User: The target is a DUF2158 domain-containing protein from unclassified Rhodospirillales, with this sequence: MAKEKIQVGDRFITVSGYPTTWIVEREIHSPTVAPHFQLSQEGQPSRIKTLSESVLLDGNQYKRVPGPASAAA
The starting binder is an antibody Fv, heavy chain (HC) and light chain (LC), each numbered sequentially: VH: QVQLQQSGPELVRPGVSVKISCKGSGHTYKDPSMHWVRQSHVKSLEWIGVIIPLVDFINYNQRFKGKATMTVDKSSSTAYLELARLTSEDSAIYYCSRMEEVGDEYYAYWGQGTTLTVSS VL: DIMLTQSPLSLPVSLGDQASISCRSSQGLLNIDGDDELEWYLQKPGQSPKLLIYKASNRASGVPDRFSGSGSGTDFILKISRVEAEDLGVYYCFQNVKYPYTFGGGTKLEIK

The predicted pose of the binder on its target:
């Protein structure tokens, strides 16, 4: 089982359409649905969207961008 | 400002391989993502695939799997398309294309095309 | 694969005419954000394709306002309000919502 918990500051790039990068700003908790995350577009922070954990991790639409410093530690 | 410069025309015999280059400028310090498209006399425009090195992502149109191999050399901002086991049906103009969104604007940049002729 | 069917295949016009080009997809083209991922390109003789319209209705930078895109779902139209000589060439629709990306077969805009 992959344990890649999505954290604030994680970056995701779209892999269909025009490639854009999205930064996780916060997790949105709900008692009735799976975790969702609010993201802002890198370079366009007024662009905000909310995506489910499954959309971010499915790999067909988004890919997580590797972190530079934390990956080396 | 962004320019994609492709390698020159190729005339080759059937059965060989060829490697077409696409060098980008005006955005060389970013991870180049690149699409490849071909255009033949009979079959209009066909999308070959996309390579996005930032996230190690490659997607090939199934029709070109085993035929096409896409790579990128980040140090020279150059994308490559290798075509294997060429037949006359591979004769076409091959384009590289970069799609990007900058601010609220959408851009599609295309190379000038590389003509490939496969003949006996 | 999503099939894009353009009509007409050839569109003869006089300069100054209004022109309309149709693109019909075999599937809906909405992305997760609710945008139709349908583009229009013009390829002039001897040139690479150039983007005219993205997300069905938005003009790319530098594209004259005589070009307009409309439609949603599976039916899309490109209109040219007053054809000029520089508009002649082959028009392609293109979807980038689902791999593999696909083009329409083209519509040749030519002088009568």
């Amino acid at each position: 089982m992959a344990k890649e918990k999505i954290q604030v500051g994680d970056r995701f790039i779209t892999v269909s359409g025009y490639p854009t990068t999205w930064i996780v700003e916060r997790e949105i908790h709900s008692p009735t649905v799976a975790p969702h995350f609010q993201l802002s577009q890198e370079g366009q922070p007024s662009r905000i969207k909310t995506l489910s954990e499954s959309v971010l991790l499915d790999g067909n639409q988004y890919k997580r961008v590797p972190g530079p410093a934390s990956a080396a530690a | 400002q962004v320019q994609l410069q492709q390698s020159g025309p190729e005339l080759v015999r059937p059965g060989v391989s060829v490697k077409i280059s696409c060098k980008g400028s005006g955005h060389t310090y970013k991870d180049p993502s690149m699409h490849w498209v071909r255009q033949s006399h009979v079959k209009s425009l066909e999308w070959i695939g996309v390579i996005i090195p930032l996230v190690d992502f490659i997607n090939y149109n199934q029709r070109f799997k085993g035929k096409a191999t896409m790579t990128v050399d980040k140090s020279s901002s150059t994308a490559y398309l290798e075509l294997a086991r060429l037949t006359s049906e591979d004769s076409a103009i091959y384009y590289c294309s970069r799609m990007e969104e900058v601010g609220d604007e959408y851009y599609a940049y295309w190379g000038q095309g590389t003509t490939l002729t496969v003949s006996s | 694969d999503i099939m894009l069917t353009q009509s007409p295949l050839s569109l003869p016009v006089s300069l100054g005419d209004q022109a309309s080009i149709s693109c019909r997809s075999s599937q809906g083209l909405l992305n997760i954000d609710g945008d139709d991922e349908l583009e229009w390109y013009l390829q002039k003789p001897g040139q690479s394709p150039k983007l005219l319209i993205y997300k069905a209705s938005n003009r790319a930078s530098g594209v004259p306002d005589r070009f307009s895109g409309s439609g949603s779902g599976t039916d899309f139209i490109l209109k040219i309000s007053r054809v000029e000589a520089e508009d002649l060439g082959v028009y392609y629709c293109f979807q980038n919502v689902k791999y593999p990306y696909t083009f329409g077969g083209g519509t040749k805009l030519e002088i009568k």
Structures and binding effects alike are computed estimates here, and only experiments could confirm them. The first mutant changes HC Val55 to Ile. Does that leave the binder binding the target better or worse than the starting design, which is the incumbent?

Advisor: Val55 sits in the second CDR loop of HC, where it packs against the target's Ile13, Lys63 and Val65. The prediction is worse, so Val55 stays. The mutant's pose is too uncertain to read new contacts from. Ile is as greasy as Val but slightly larger, so a plausible inference is that this spot has little room to spare.

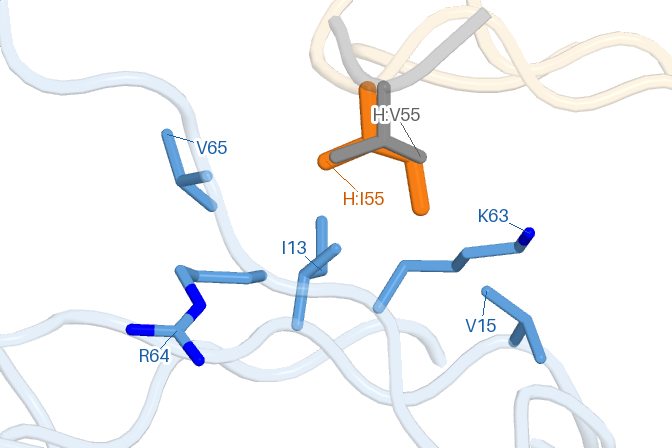
HC Val55 to Ile near the target's Ile13, Lys63 and Val65, with the old side chain in gray, the new one in orange and target residues in blue. Dashes in these pictures mark polar contacts in a single prediction; the text goes by what most predictions agree on, which may be fewer bonds.

User: Next, HC Glu101 to Leu. Is that mutant an improvement over the incumbent for binding the target?

Advisor: Glu101, in the third CDR loop of HC, packs on the target's Thr20, hydrogen-bonds to Gln41 and forms a salt bridge with Arg47. By prediction the mutant is no improvement, but on par, and the incumbent keeps Glu101. Leu101 still packs on Thr20 but cannot make the two polar contacts. Perhaps Glu pays about as much to give up its water as those contacts return.

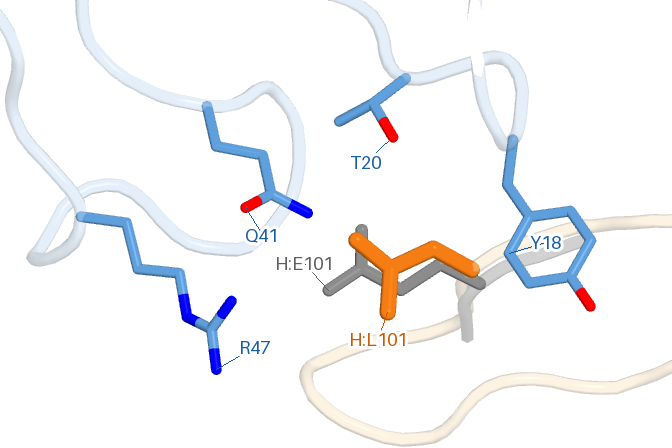
HC Glu101 to Leu, with the target's Thr20, Gln41 and Arg47 nearby.

User: Now the light chain: LC Asn96 to Lys. Is it a neutral change as far as binding goes?

Advisor: Asn96 is in the third CDR loop of LC. It packs on the target's Gly17, and the two residues also share a hydrogen bond, backbone to backbone. The mutation is predicted to be neutral, so Asn96 stays for now. In the model, Lys96 has no lasting contact with the target and the binder shifts. HC Glu101 loses its hydrogen bond to Gln41, and HC Asp104 loses its salt bridge with Arg47. Those losses would suggest weaker binding, so the contacts don't explain the tie.

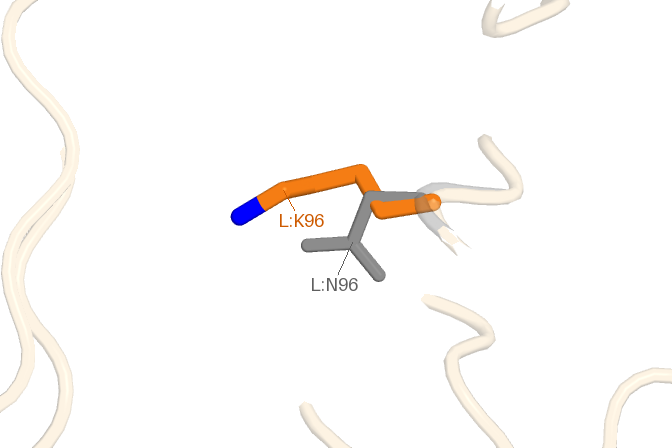
LC Asn96 to Lys, with the old binder laid onto the new pose and no target residue close enough to draw.

User: What about LC Glu37 to Leu? Does it make this binder a weaker binder of the target?

Advisor: Glu37, in the first CDR loop of LC, only grazes the target's Gly17. Binding is predicted to be unchanged, and Glu37 is kept. Leu37 grazes Gly17 in the same way. Elsewhere, HC Asp31 now packs on Ile13 and hydrogen-bonds to Thr21, but it also comes close to Glu42, which carries the same negative charge. One inference is that these gains and that repulsion roughly cancel.

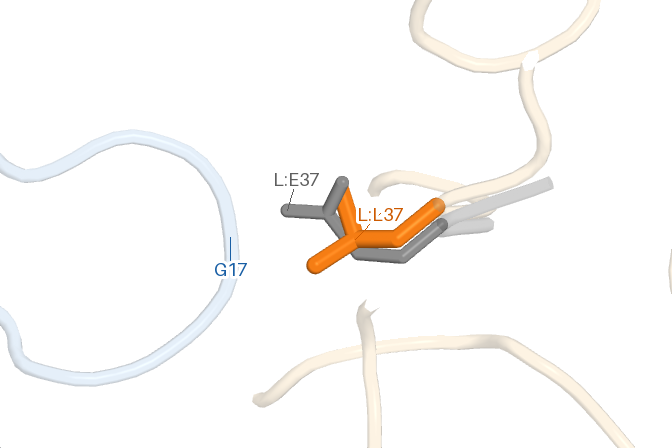
LC Glu37 to Leu beside the target's Gly17.

User: In the same loop, LC Glu39 to Phe. Is the interaction with the target likely to be reinforced?

Advisor: Glu39 packs on the target's Tyr18 and hydrogen-bonds to it. The interaction is likely left as it is, according to the prediction, so Glu39 remains. Phe cannot replace that side-chain hydrogen bond, and in the model it settles into no steady contact, while the binder takes up a different pose. An aromatic residue might have been expected to stack on Tyr18, but the model doesn't show it. Why the new pose should score no worse is unclear from the contacts.

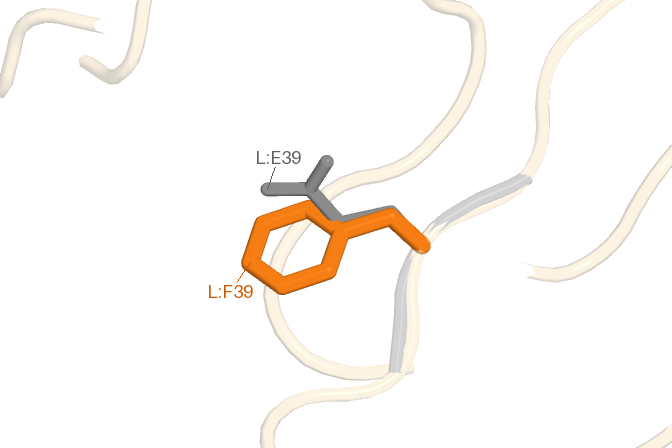
LC Glu39 to Phe, with the old binder laid onto the new pose and no target residue close enough to draw.

User: Back to HC Val55, this time to Leu. Is binding to the target diminished in that mutant?

Advisor: Val55 still packs on the target's Ile13, Lys63 and Val65 in the incumbent. Yes, binding is predicted to be diminished, and Val55 stays. Again the model gives no pose firm enough to show what the new residue touches. Leu, like Ile, is greasy and larger than Val, which fits the idea of a tight spot.

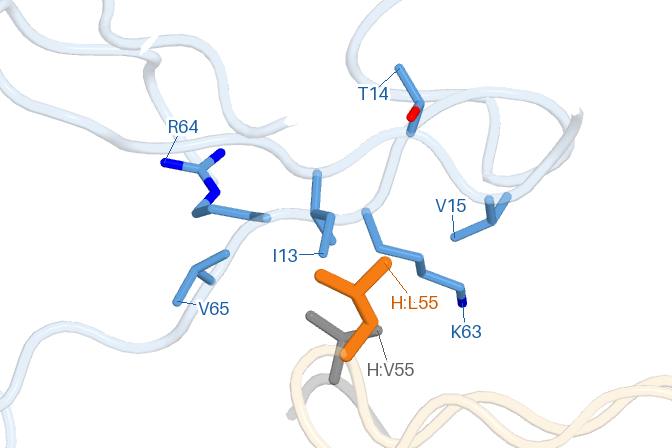
HC Val55 to Leu, modelled onto the incumbent's pose near the target's Ile13, Lys63 and Val65.

User: And HC Val55 to Tyr? Does that leave the binder better or worse than the incumbent?

Advisor: The contacts at stake are the same three. The prediction is worse, and Val55 is retained. Once more the pose is too uncertain to name new contacts. Tyr is much larger than Val and brings a polar hydroxyl, so size alone could account for all three mutants at this position, though that remains an inference.

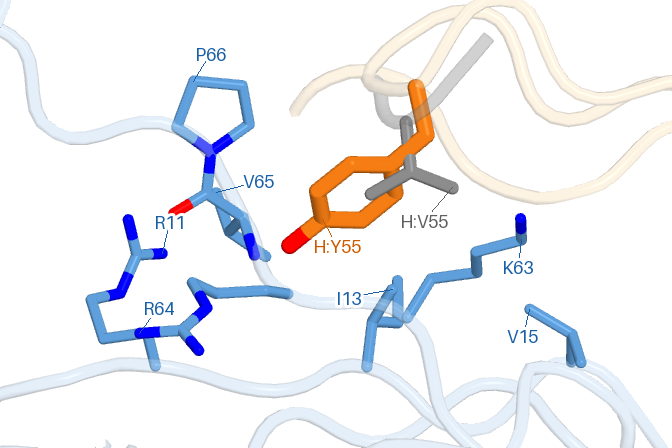
HC Val55 to Tyr, modelled onto the incumbent's pose near the target's Ile13, Lys63, Val65 and Pro66.

User: Next is HC Tyr106 to Gln. Is it an improvement over the incumbent?

Advisor: Tyr106 lies in the third CDR loop of HC and packs on the target's Tyr18. Yes, the mutant is a predicted improvement, and Gln106 is carried forward. Gln106 packs on Tyr18 too, so the contacts alone don't separate the two residues. Gln is smaller and more flexible than Tyr, and may fit beside Tyr18 with less strain.

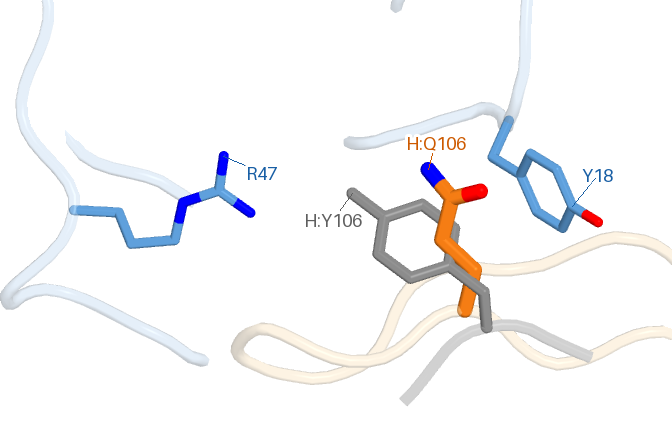
HC Tyr106 to Gln, with the target's Tyr18 and Arg47 nearby.

User: With Gln106 in place, HC Tyr29 changes to Asp. Is this neutral as far as binding goes?

Advisor: Tyr29, in the first CDR loop of HC, has no steady contact with the target. The mutation is not neutral but beneficial, by prediction, and Asp29 joins Gln106 in the incumbent. Asp29 doesn't touch the target either. The differences lie elsewhere: HC Ile52 now also packs on Pro19, while HC Asp31 comes close to the like-charged Glu42. The added greasy contact may help, but the model gives no direct reason for the gain.

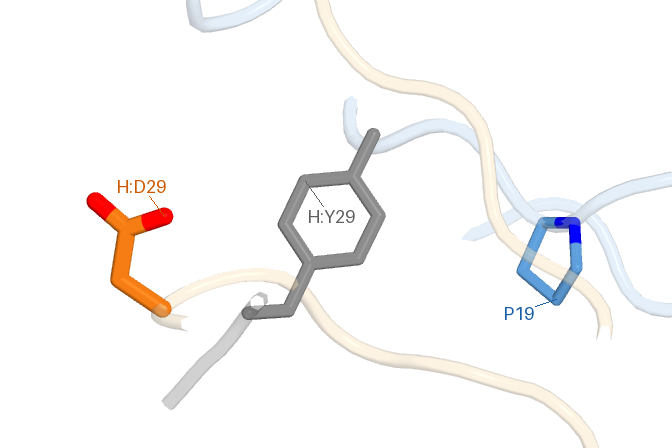
HC Tyr29 to Asp, with the target's Pro19 the nearest residue drawn.

User: Now HC Gln106 goes back to Tyr, with Asp29 kept. Does this make the binder a weaker binder of the target?

Advisor: Gln106 packs on the target's Tyr18 in the incumbent. Yes, weaker, and by a large margin in the prediction, so Gln106 stays. Tyr106 still packs on Tyr18, but HC Ile52 loses its contact with Pro19, and HC Asp31 is no longer close to Glu42. The preference for Gln now shows in both directions. The smaller, more flexible side chain seems to suit this spot, though the listed contacts don't account for so large a drop.

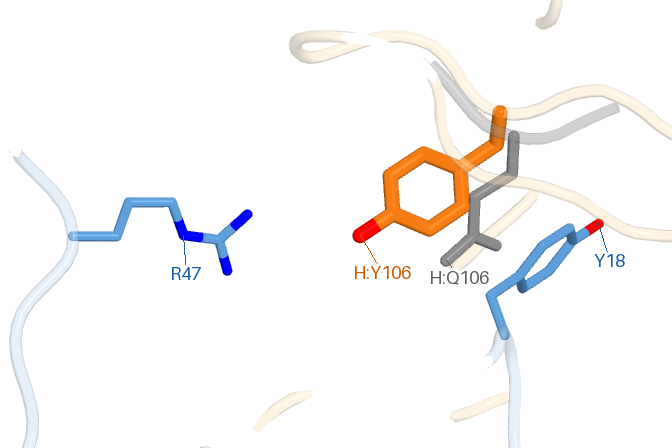
HC Gln106 to Tyr, with the target's Tyr18 and Arg47 nearby.

User: Return to LC Asn96, now to Leu. Is the interaction with the target likely to be reinforced?

Advisor: Asn96 packs on the target's Gly17 and shares that backbone-to-backbone hydrogen bond with it. Yes, the interaction is likely reinforced, by prediction, and Leu96 is carried forward with Gln106 and Asp29. Leu96 packs on both Gly17 and Tyr18, though the backbone hydrogen bond no longer appears. A greasy, uncharged side chain plausibly suits the ring of Tyr18, whereas the charged Lys tried here earlier found no steady partner.

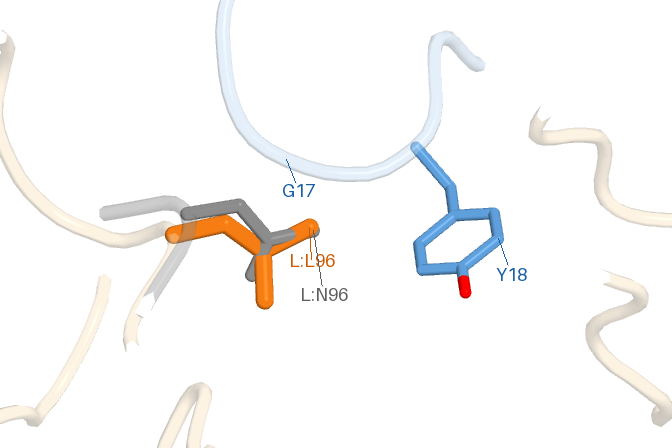
LC Asn96 to Leu against the target's Gly17 and Tyr18.

User: LC Leu30 to Gln is next. Is binding diminished in this mutant?

Advisor: Leu30, in the first CDR loop of LC, has no steady contact with the target. Binding is predicted to be undiminished, with no gain either, so Leu30 stays. Gln30 makes no steady contact. A swap from greasy to polar probably matters little for binding where the side chain doesn't reach the target.

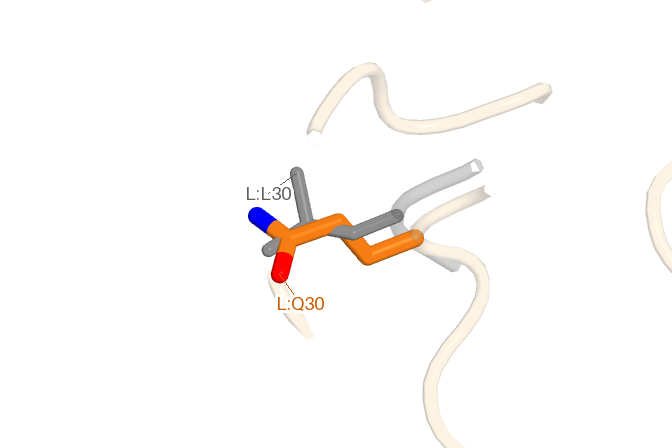
LC Leu30 to Gln, with no target residue close enough to draw.

User: How about LC Tyr101 to Ser? Does it leave the binder better or worse than the incumbent?

Advisor: Tyr101, in the third CDR loop of LC, uses its side chain to hydrogen-bond to the backbone of the target's Gly17. The prediction is neither; binding looks about equal, and Tyr101 is kept. Ser101 is much shorter and has no steady contact. LC Tyr99 now packs on Ser16, which may make up for the lost hydrogen bond.

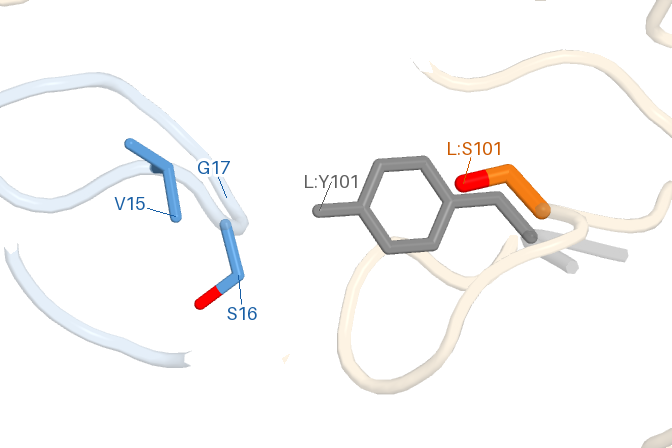
LC Tyr101 to Ser, near the target's Val15, Ser16 and Gly17.

User: Then HC Gly103 to Leu. Is that an improvement over the incumbent?

Advisor: Gly103, in the third CDR loop of HC, lies at the edge of contact with the target's Gln44 and Arg47. No, the mutant is predicted to be on par, and Gly103 stays. Leu103 does pack on Gln44, but HC Glu101 loses its salt bridge with Arg47. The new contact and the lost one may offset each other.

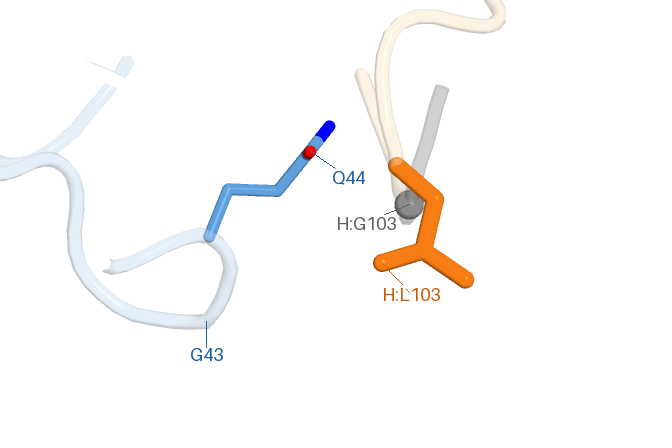
HC Gly103 to Leu beside the target's Gln44.

User: And HC Asp31 to Leu? Is it a neutral change?

Advisor: Asp31, in the first CDR loop of HC, hydrogen-bonds to the target's Thr21 but sits close to the like-charged Glu42. Yes, neutral by prediction, so Asp31 remains. Leu31 has no steady contact. It gives up a hydrogen bond but also removes a repulsion, and those two effects may roughly balance.

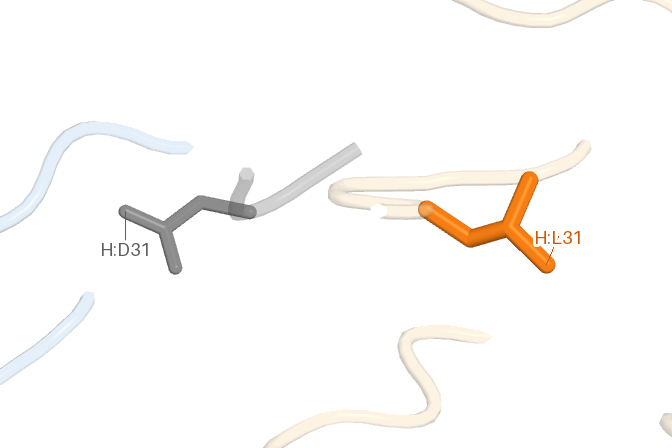
HC Asp31 to Leu, with the old binder laid onto the new pose and no target residue close enough to draw.

User: Which design comes out best overall?

Advisor: The one carrying HC Tyr106 to Gln, HC Tyr29 to Asp and LC Asn96 to Leu. It is predicted to bind far better than the starting design, with moderate confidence in its modelled interface. The best design's sequence is: VH: QVQLQQSGPELVRPGVSVKISCKGSGHTDKDPSMHWVRQSHVKSLEWIGVIIPLVDFINYNQRFKGKATMTVDKSSSTAYLELARLTSEDSAIYYCSRMEEVGDEQYAYWGQGTTLTVSS VL: DIMLTQSPLSLPVSLGDQASISCRSSQGLLNIDGDDELEWYLQKPGQSPKLLIYKASNRASGVPDRFSGSGSGTDFILKISRVEAEDLGVYYCFQLVKYPYTFGGGTKLEIK

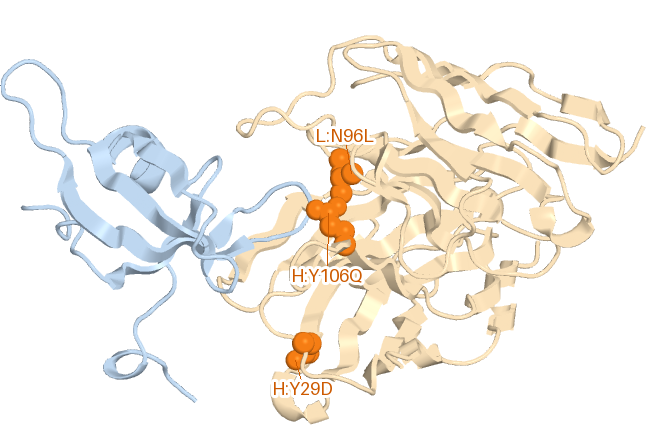
The whole final complex, with the target in pale blue, the binder in pale orange and the side chains changed from the start as orange spheres.

User: So what does this target want from a binder?

Advisor: The predictions favor a compact greasy residue at HC55, against the target's Ile13, Lys63 and Val65. Val is favored there, and the larger Ile, Leu and Tyr are all best avoided.

Around the target's Tyr18, they favor Gln at HC106 and disfavor Tyr, a preference seen in both directions. At LC96 they favor greasy Leu, which reaches Gly17 and Tyr18, over Asn; charged Lys brought no gain. Asp is favored over Tyr at HC29, but without touching the target, so that lesson is less certain to carry over to another binder.

Other positions look forgiving. Leu at HC31, HC101 or HC103, Leu at LC37, Phe at LC39, Ser at LC101 and Gln at LC30 each leave predicted binding about level. Several of these give up a hydrogen bond or salt bridge, so polar contacts shouldn't be counted as gains by default.

The rest of the modelled interface was never varied, so its value is only inferred. Greasy HC Ile52, Leu54 and Phe57 cover Val15, Pro19, Lys63 and Val65, while HC Met99 packs on Tyr18. Acidic HC Asp104 and LC Asp33 pair with the basic Arg47 and Lys49, and the LC Tyr99 side chain hydrogen-bonds to the backbone of Val15. Keeping greasy residues against the greasy patch and acids opposite the basic residues is a sensible starting point, as is keeping acids away from Glu42.